Designing a nanobody against a Protein NO VEIN C-terminal domain

The target was the Protein NO VEIN C-terminal domain-containing protein from Bacteroidota.

Target sequence: MNANKLAIIVSYYLARFDKEAVSNLGYKSINEAFEETALKLGVNKIYIKLRRDEFDPAFPWRIGWQRPMAKRIIKTIEAFQELNESDVREIVLNILNNKDYRDSEEINNIITLTQETQNKGKLSPGKFILRGPTGKQAEEYFIEYYKTYQKPEQGILRDTRDLGCGYDFEIQNGSQRFFVEIKGLSEISGGVLFTNKEWSVALTSGNSYYLVIVKNLKNKPKIVFIQNPTFKLKAKKIIYTSVQIQWAISDNLINSIQ

Starting nanobody, numbered sequentially along the chain: QVKLEESGGGLVQAGRSLRLSCAASEHLSSLYAMGWFRQAPGKERESVAVILIKGGDTSYADSVKGRFTISRDNAKKTLYLQMNSLKPEDTAVYYCAAQSLKTRGLVSWGQGTQVTVSS

Predicted structure:
């Protein structure tokens, strides 16, 4: 059903990673990559090439600047630009080699994130937050840490990640409530981002709100606790003038994998 | 549009080094890509080095690989080109370029800075 939309994702990978992508998919040339990926997707190889060429303005250093990109192309770049080659390759290999994946809830959510905005009324992608591998690892690390050390505050830990409330966990200590937002970093250093909702809740909650950063996740994790982060830290507000792409997975989709 | 201002060009002997700077009018995190292009007399403008800001991907022209290094300082809103082991063939006007997805990929260009490599 979505063969043409899947072809755009494959074409993005070929455009962004060029010779590395061709080699890592196991092909000898870009033309072979067009032919074989088109065959696996059931589309014309010309379609793959044309979609790949639509990304040319995003790599202007090779050919020069030609034209504004269509919104669909922009949305695809925005969705994938922070993923490294191996992350994008894993998605592409599943698209190409796993027929069940092509109808999966994961790929449908990815396709939705890359589409132009078609407002049909009832969909709200912002209700569902896709947690990348680093974010999920950080949350799991914190849960185990809390079981052992009862930090940042003693009490009963409640999982609020699915409530869209601006924090990941709540700690109940008698009549006191504390809110915990987890941010993960794969490296030992790096900045963190808050959504506007998270920042607003942190601001109004004051000393009851903790930012917890789990760093160095690809090695030996290190955990940092920051109480009342909006008071102690300065953050730059970033305002986008167009629709932002987020990776969202619905509660219904998560629950349906049983 | 972002405004770009190059500096650091000049006359230099072959085998020596120069460092070009490009100051941007906005934070680099708001940009998709930045890069250096050059145009020698009688030739078309060509790509020298490119960095994709969020992904970190870099690309270099074959003629400069191993000699030139693109880098950035986000705090200073500045893109750099370190040019080592300069050759007379590197003589050109060097342009800084930046691309934003907000403009659907349209490119902003600096005014250019002259680099002249004497033998």
């Amino acid at each position: 059903m979505n063969a043409n939309k899947l072809a755009i994702i494959v074409s993005y990978y070929l455009a962004r990673f060029d010779k590395e992508a061709v080699s890592n998919l196991g092909y000898k040339s870009i033309n072979e990559a067009f032919e074989e990926t088109a065959l696996k997707l059931g589309v014309n190889k010309i379609y793959i090439k044309l979609r790949r060429d639509e990304f040319d303005p995003a790599f202007p250093w090779r050919i020069g600047w030609q034209r504004p990109m269509a919104k669909r192309i922009i949305k695809t770049i925005e969705a994938f630009q922070e993923l490294n080659e191996s992350d994008v390759r894993e998605i592409v290999l599943n698209i190409l080699n796993n027929k069940d994946y092509r109808d999966s809830e994961e790929i449908n959510n990815i396709i939705t994130l890359t589409q132009e905005t078609q407002n049909k009324g009832k969909l709200s992608p912002g209700k569902f937050i896709l947690r990348g591998p680093t974010g999920k690892q950080a949350e799991e690390y914190f849960i185990e840490y809390y079981k052992t050390y009862q930090k940042p505050e003693q009490g009963i830990l409640r999982d609020t990640r699915d409530l869209g409330c601006g924090y990941d966990f709540e700690i109940q200590n008698g009549s006191q409530r504390f809110f915990v937002e987890i941010k993960g970093l794969s490296e030992i250093s790096g900045g963190v981002l808050f959504t506007n909702k998270e920042w607003s809740v942190a601001l109004t909650s004051g000393n009851s709100y903790y930012l917890v950063i789990v760093k160095n996740l690809k090695n030996k994790p290190k955990i940092v606790f920051i109480q009342n982060p909006t008071f102690k830290l300065k953050a730059k507000k970033i305002i986008y003038t167009s629709v932002q792409i987020q990776w969202a997975i619905s509660d219904n989709l998560i629950n349906s994998i049983q | 549009q972002v405004k770009l201002e190059e500096s650091g060009g000049g006359l230099v002997q072959a085998g020596r080094s120069l460092r070009l700077s490009c100051a941007a009018s906005e934070h680099l995190s708001s940009l998709y890509a930045m890069g250096w292009f050059r145009q020698a007399p009688g030739k078309e403008r060509e790509s020298v080095a490119v960095i994709l800001i969020k992904g970190g991907d870099t690309s270099y022209a074959d003629s400069v690989k191993g000699r030139f290094t693109i880098s950035r300082d986000n705090a200073k809103k500045t893109l750099y080109l370190q040019m080592n082991s300069l050759k007379p063939e590197d003589t050109a006007v060097y342009y800084c370029a930046a691309q934003s997805l907000k403009t659907r990929g349209l490119v902003s260009w600096g005014q250019g800075t002259q680099v002249t490599v004497s033998s």

All structures and binding effects described here were predicted by computation, and none was measured.

1. The first variant had phenylalanine in place of Tyr32 in the binder's CDR1. The tyrosine lay against the target's Ala58 and Ile77 and hydrogen-bonded to the Ala58 backbone. Predicted binding was greatly reduced, and the edit was dropped. No reliable bound structure emerged, but phenylalanine lacks only the hydroxyl, which suggested that the hydrogen bond mattered.

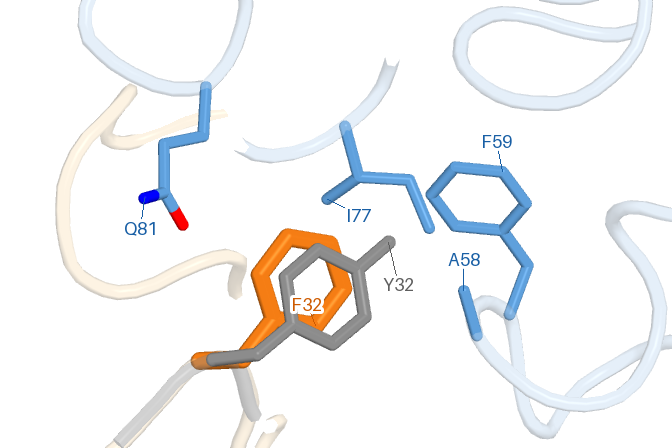
Phenylalanine (orange) in place of Tyr32 (gray), with target residues Ala58, Phe59, Ile77 and Gln81 (blue). In every panel, a dashed line is a polar contact in that particular model; only those that persist from model to model count as bonds in the text.

2. Isoleucine went in place of Leu52, a CDR2 residue that rested on the target's Phe59. This variant was predicted to bind far more weakly, so leucine stayed. The complex could not be modelled with confidence. Isoleucine branches closer to the backbone, and that shape may have fitted poorly.

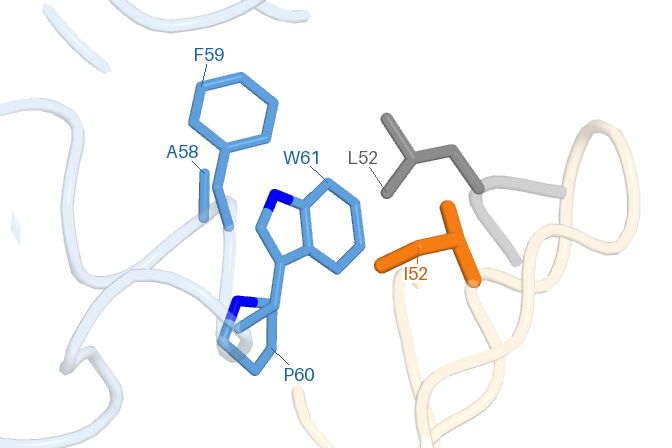
Isoleucine in place of Leu52, with the target's Ala58, Phe59, Pro60 and Trp61.

3. Next came valine in place of Tyr32, the residue that met the target's Ala58 and Ile77. The calculation strongly disfavored it, and it was discarded. Again the binding arrangement was uncertain. Valine offers neither the ring's reach nor a hydroxyl, the likely cause.

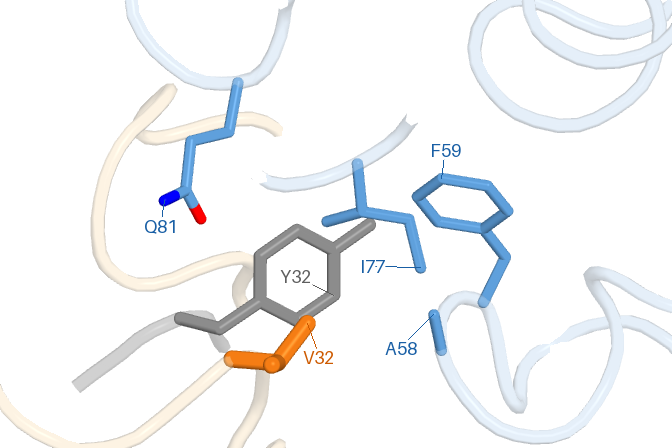
Valine in place of Tyr32, with the target's Ala58, Phe59, Ile77 and Gln81.

4. Arginine was tried in place of CDR2's Ser59, which had no consistent contact with the target. Predicted binding was improved, and this became the best design so far. Arg59 lay against the target's Trp61, while the binder's Leu106 lost touch with target Pro68. Arginine's long chain and flat, charged tip suit an aromatic face, which probably explained the gain.

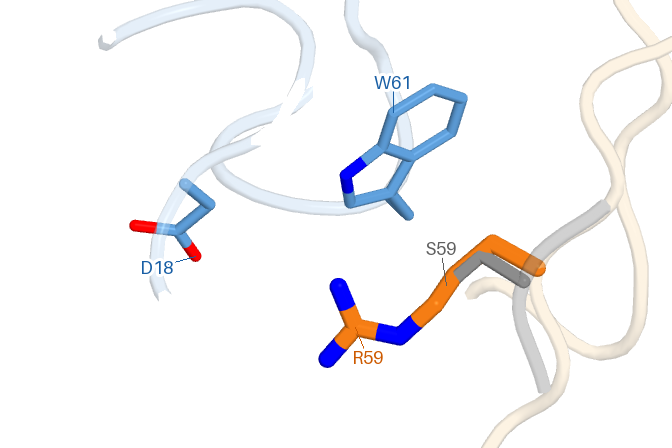
Arginine in place of Ser59, with the target's Asp18 and Trp61.

5. With Arg59 present, phenylalanine in place of Tyr32 was tested again, at the position that bonded to the target's Ala58 backbone and touched Ile77. The edit was predicted to be deleterious and was not kept. This time the ring could be seen against Ala58 and Ile77, without the hydrogen bond. Packing survived, so the hydroxyl itself appeared to contribute.

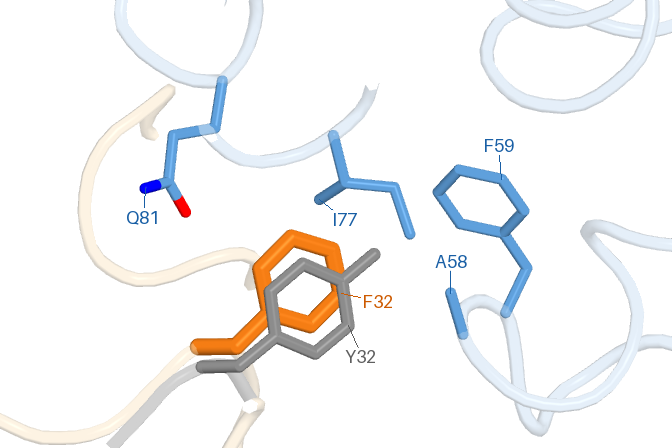
Phenylalanine in place of Tyr32, with the target's Ala58, Phe59, Ile77 and Gln81.

6. This variant carried valine in place of Arg59, which leaned on the target's Trp61. It was predicted to bind more weakly, and arginine remained. Valine still touched Trp61, so contact alone was evidently not enough. Arginine's length or its attraction to the ring may have made the difference.

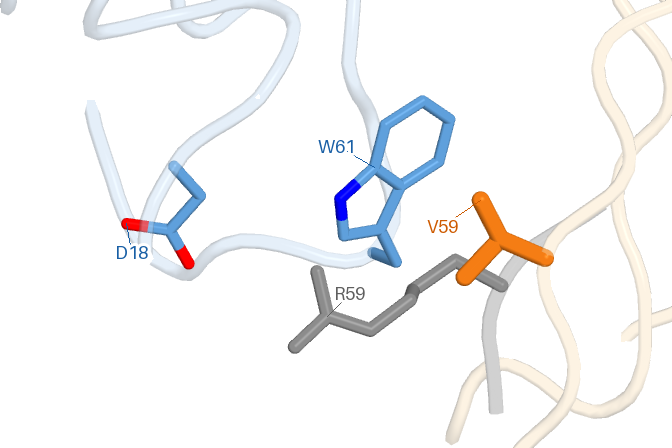
Valine in place of Arg59, with the target's Asp18 and Trp61.

7. Tyrosine was put in place of Ala33, a CDR1 residue with no lasting target contact. The calculation favored the variant, making it the best design so far. Tyr33 settled against the target's Pro60, and the binder's Arg104 gained contact with target Ile74. Aromatic rings pair well with proline, and this one probably covered surface that alanine could not reach.

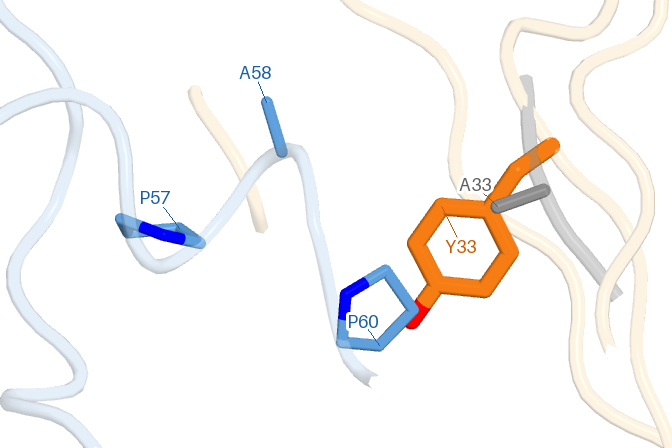
Tyrosine in place of Ala33, with the target's Pro57, Ala58 and Pro60.

8. Arginine in place of Val50 changed a CDR2 residue that sat against the target's Pro60 and Trp61. Predicted binding was sharply reduced, and valine was retained. With no trustworthy structure to inspect, the cause was uncertain, but a long, charged side chain plausibly did not fit this close, nonpolar contact.

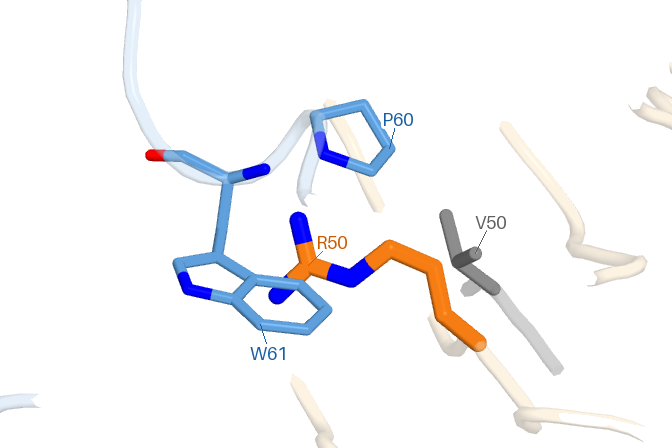
Arginine in place of Val50, with the target's Pro60 and Trp61.

9. Glutamate was tested in place of Tyr32, the partner of the target's Ala58 and Ile77. It was predicted to be highly deleterious and was set aside. Glu32 only grazed target residues Ala58, Ile77 and Gln81. A charged carboxylate cannot donate a hydrogen bond as the hydroxyl can, and was probably a poor substitute for the ring on nonpolar surface.

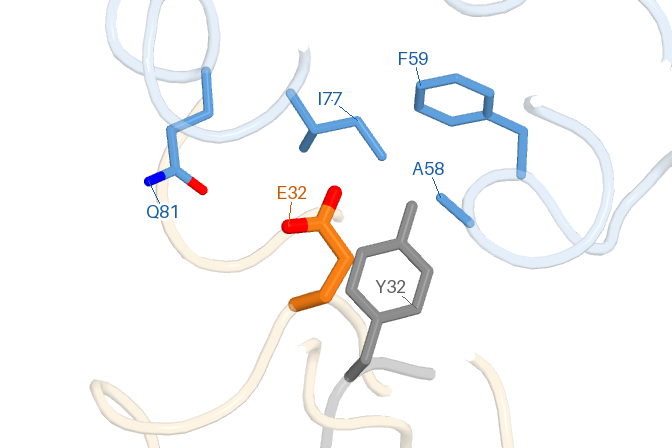
Glutamate in place of Tyr32, with the target's Ala58, Phe59, Ile77 and Gln81.

10. In CDR3, phenylalanine went in place of Leu101, which nestled against Ile74, Ile77 and Glu78 on a target helix. The variant was disfavored by the calculation, so leucine stayed. Phe101 kept those contacts and also reached the target's Met69. The contacts did not explain the decline, though a rigid ring may have matched the helix less well.

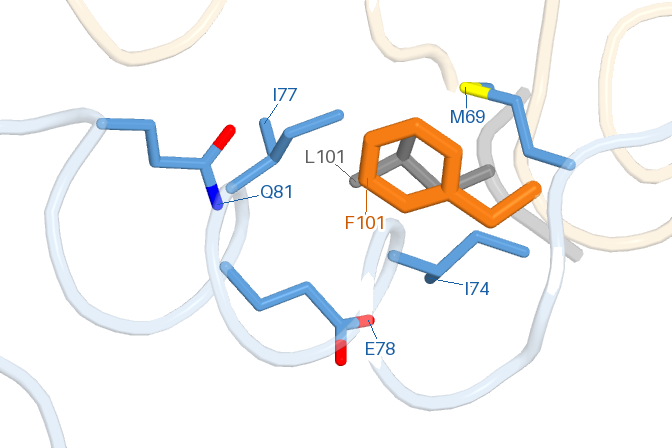
Phenylalanine in place of Leu101, with the target's Met69, Ile74, Ile77, Glu78 and Gln81.

11. Tyrosine in place of Leu101 altered the same contact with the target's Ile74, Ile77 and Glu78. Much weaker binding was predicted, and the edit was dropped. Tyr101 touched Glu78 and hydrogen-bonded to target Gln81 but left both isoleucines, and the binder's Tyr32 lost its bond to Ala58. The new polar contact apparently could not repay those losses.

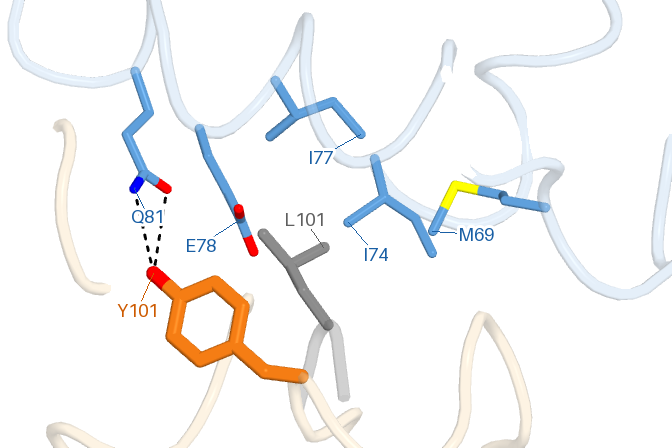
Tyrosine in place of Leu101, with the target's Met69, Ile74, Ile77, Glu78 and Gln81.

12. Valine was tried in place of CDR2's Asp57, which formed a salt bridge with the target's Arg16. Predicted binding was reduced, and aspartate was kept. Val57 made no persistent contact with the target, so the loss of the charge pair was the likely reason.

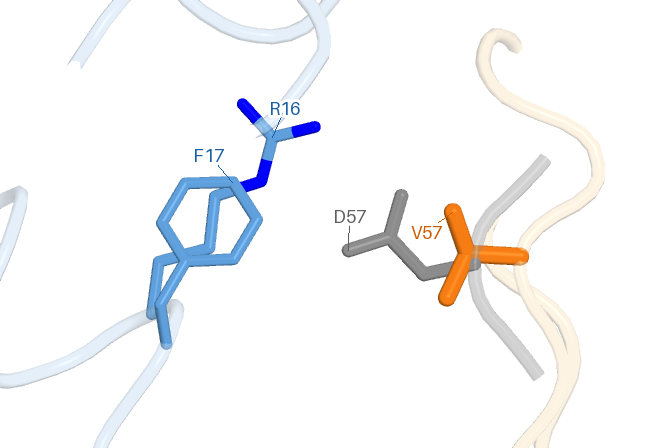
Valine in place of Asp57, with the target's Arg16 and Phe17.

13. Arginine went in place of Gln99, a CDR3 residue hydrogen-bonded to the backbone of the target's Pro57. The edit was predicted to be roughly neutral and was not adopted. Arg99 preserved that bond and added another to target Gln66. However, the binder's Arg104 lost its backbone-to-backbone bond with target Met69 and its contact with Ile74, so gains and losses may have cancelled.

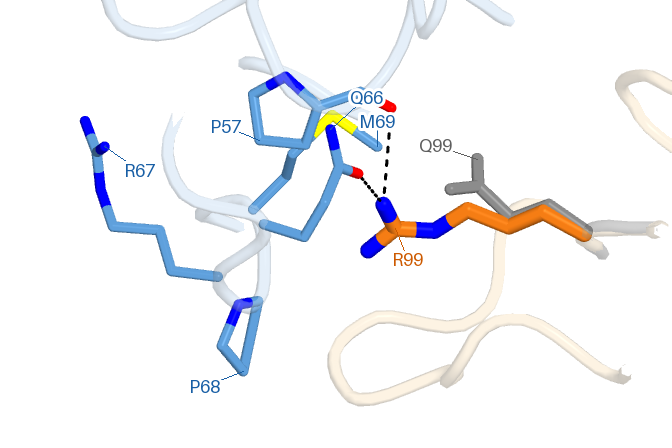
Arginine in place of Gln99, with the earlier binder overlaid on the new pose and the target's Pro57, Gln66, Arg67, Pro68 and Met69 shown.

14. Phenylalanine was placed in CDR2 in place of Gly55, whose backbone hydrogen-bonded to that of the target's Gln81. The calculation heavily disfavored this variant, and it was discarded. Phe55 rested on target Glu82, but the backbone bond was gone and the binder's Lys54 no longer touched Gln81. The bulky ring probably displaced this part of the loop.

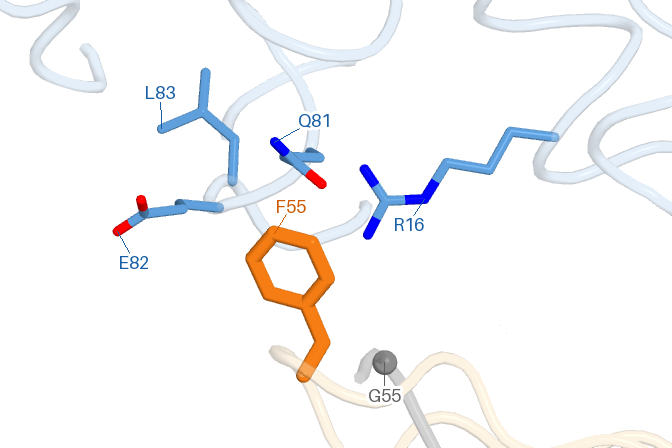
Phenylalanine in place of Gly55, with the target's Arg16, Gln81, Glu82 and Leu83.

15. Methionine in place of Gln99 changed the side chain that bonded to the target's Pro57 backbone. The variant was predicted to bind more tightly and became the best design so far. Met99 lost the bond and only brushed target residues Pro57, Ala58 and Met69, while the binder's Arg104 lost contact with Ile74. These contacts did not account for the gain; perhaps a nonpolar side chain cost less to shield from water.

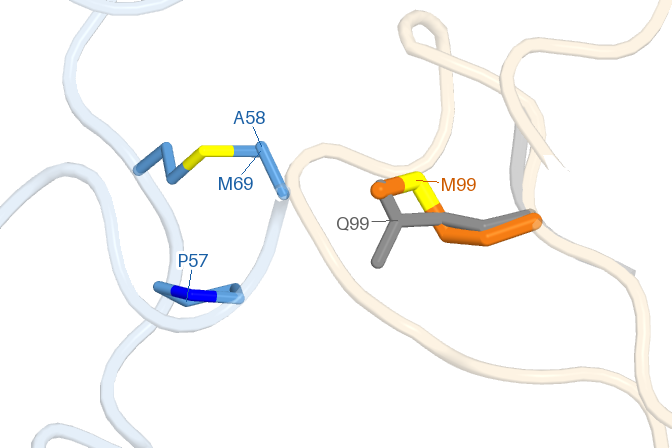
Methionine in place of Gln99, with the target's Pro57, Ala58 and Met69.

16. Proline was tested in place of Gly55, which now made only faint contact with the target's Gln81. Predicted binding was essentially unchanged, and glycine stayed. Pro55 sat against Gln81 without evident benefit. Since rigid proline was tolerated, phenylalanine's earlier penalty more likely came from bulk than from lost flexibility.

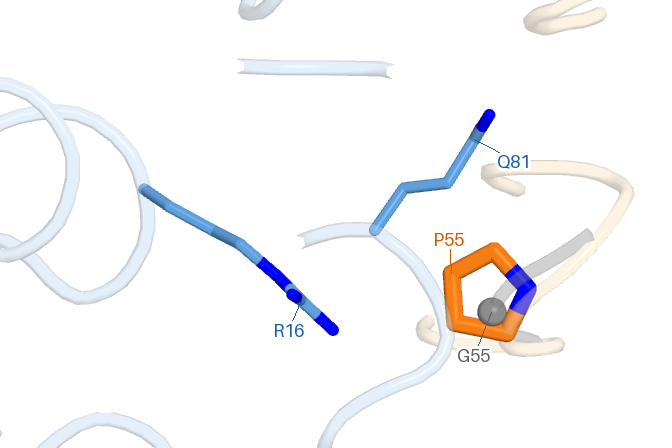
Proline in place of Gly55, with the earlier binder overlaid on the new pose and the target's Arg16 and Gln81 shown.

The best design overall was variant 15, carrying tyrosine in place of Ala33, arginine in place of Ser59 and methionine in place of Gln99. It was predicted to bind far more tightly than the starting nanobody, and its interface was modelled with confidence.

Final sequence: QVKLEESGGGLVQAGRSLRLSCAASEHLSSLYYMGWFRQAPGKERESVAVILIKGGDTRYADSVKGRFTISRDNAKKTLYLQMNSLKPEDTAVYYCAAMSLKTRGLVSWGQGTQVTVSS

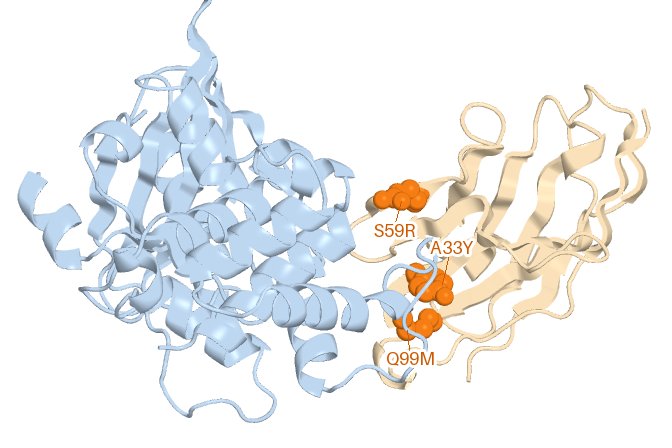
The whole final complex, with the target pale blue, the binder pale orange and the side chains that differ from the start as orange spheres.

The predictions favored a binder that covered the target's loop at Phe59, Pro60 and Trp61. The binder's Tyr33 and framework Phe37 met Pro60, Val50 met Pro60 and Trp61, Leu52 met Phe59 and Trp61, and Arg59 and framework Ser47 met Trp61. An aromatic ring at binder position 33 and arginine at 59 were beneficial in the calculations, both where a small residue had made no steady contact. Compact valine was preferred at 50, and leucine at 52.

Elsewhere the predictions favored tyrosine at binder position 32, with its ring on the target's Ala58 and Ile77 and its hydroxyl bonded to the Ala58 backbone. They also favored aliphatic leucine at 101 against Ile74, Ile77 and Glu78, an acid at 57 opposite Arg16, and methionine at 99, for reasons that remained unclear. The binder's Lys54 touched target Gln81, and Arg104 lay on Pro68 and bonded to the Met69 backbone, but neither was edited.

By the same predictions, the things to avoid were losing the hydroxyl at binder position 32 or the charge at 57, isoleucine at 52, arginine at 50, valine at 59, and aromatic bulk at 55 or 101. Added contacts did not reliably improve predicted binding, particularly when they came at the expense of existing ones.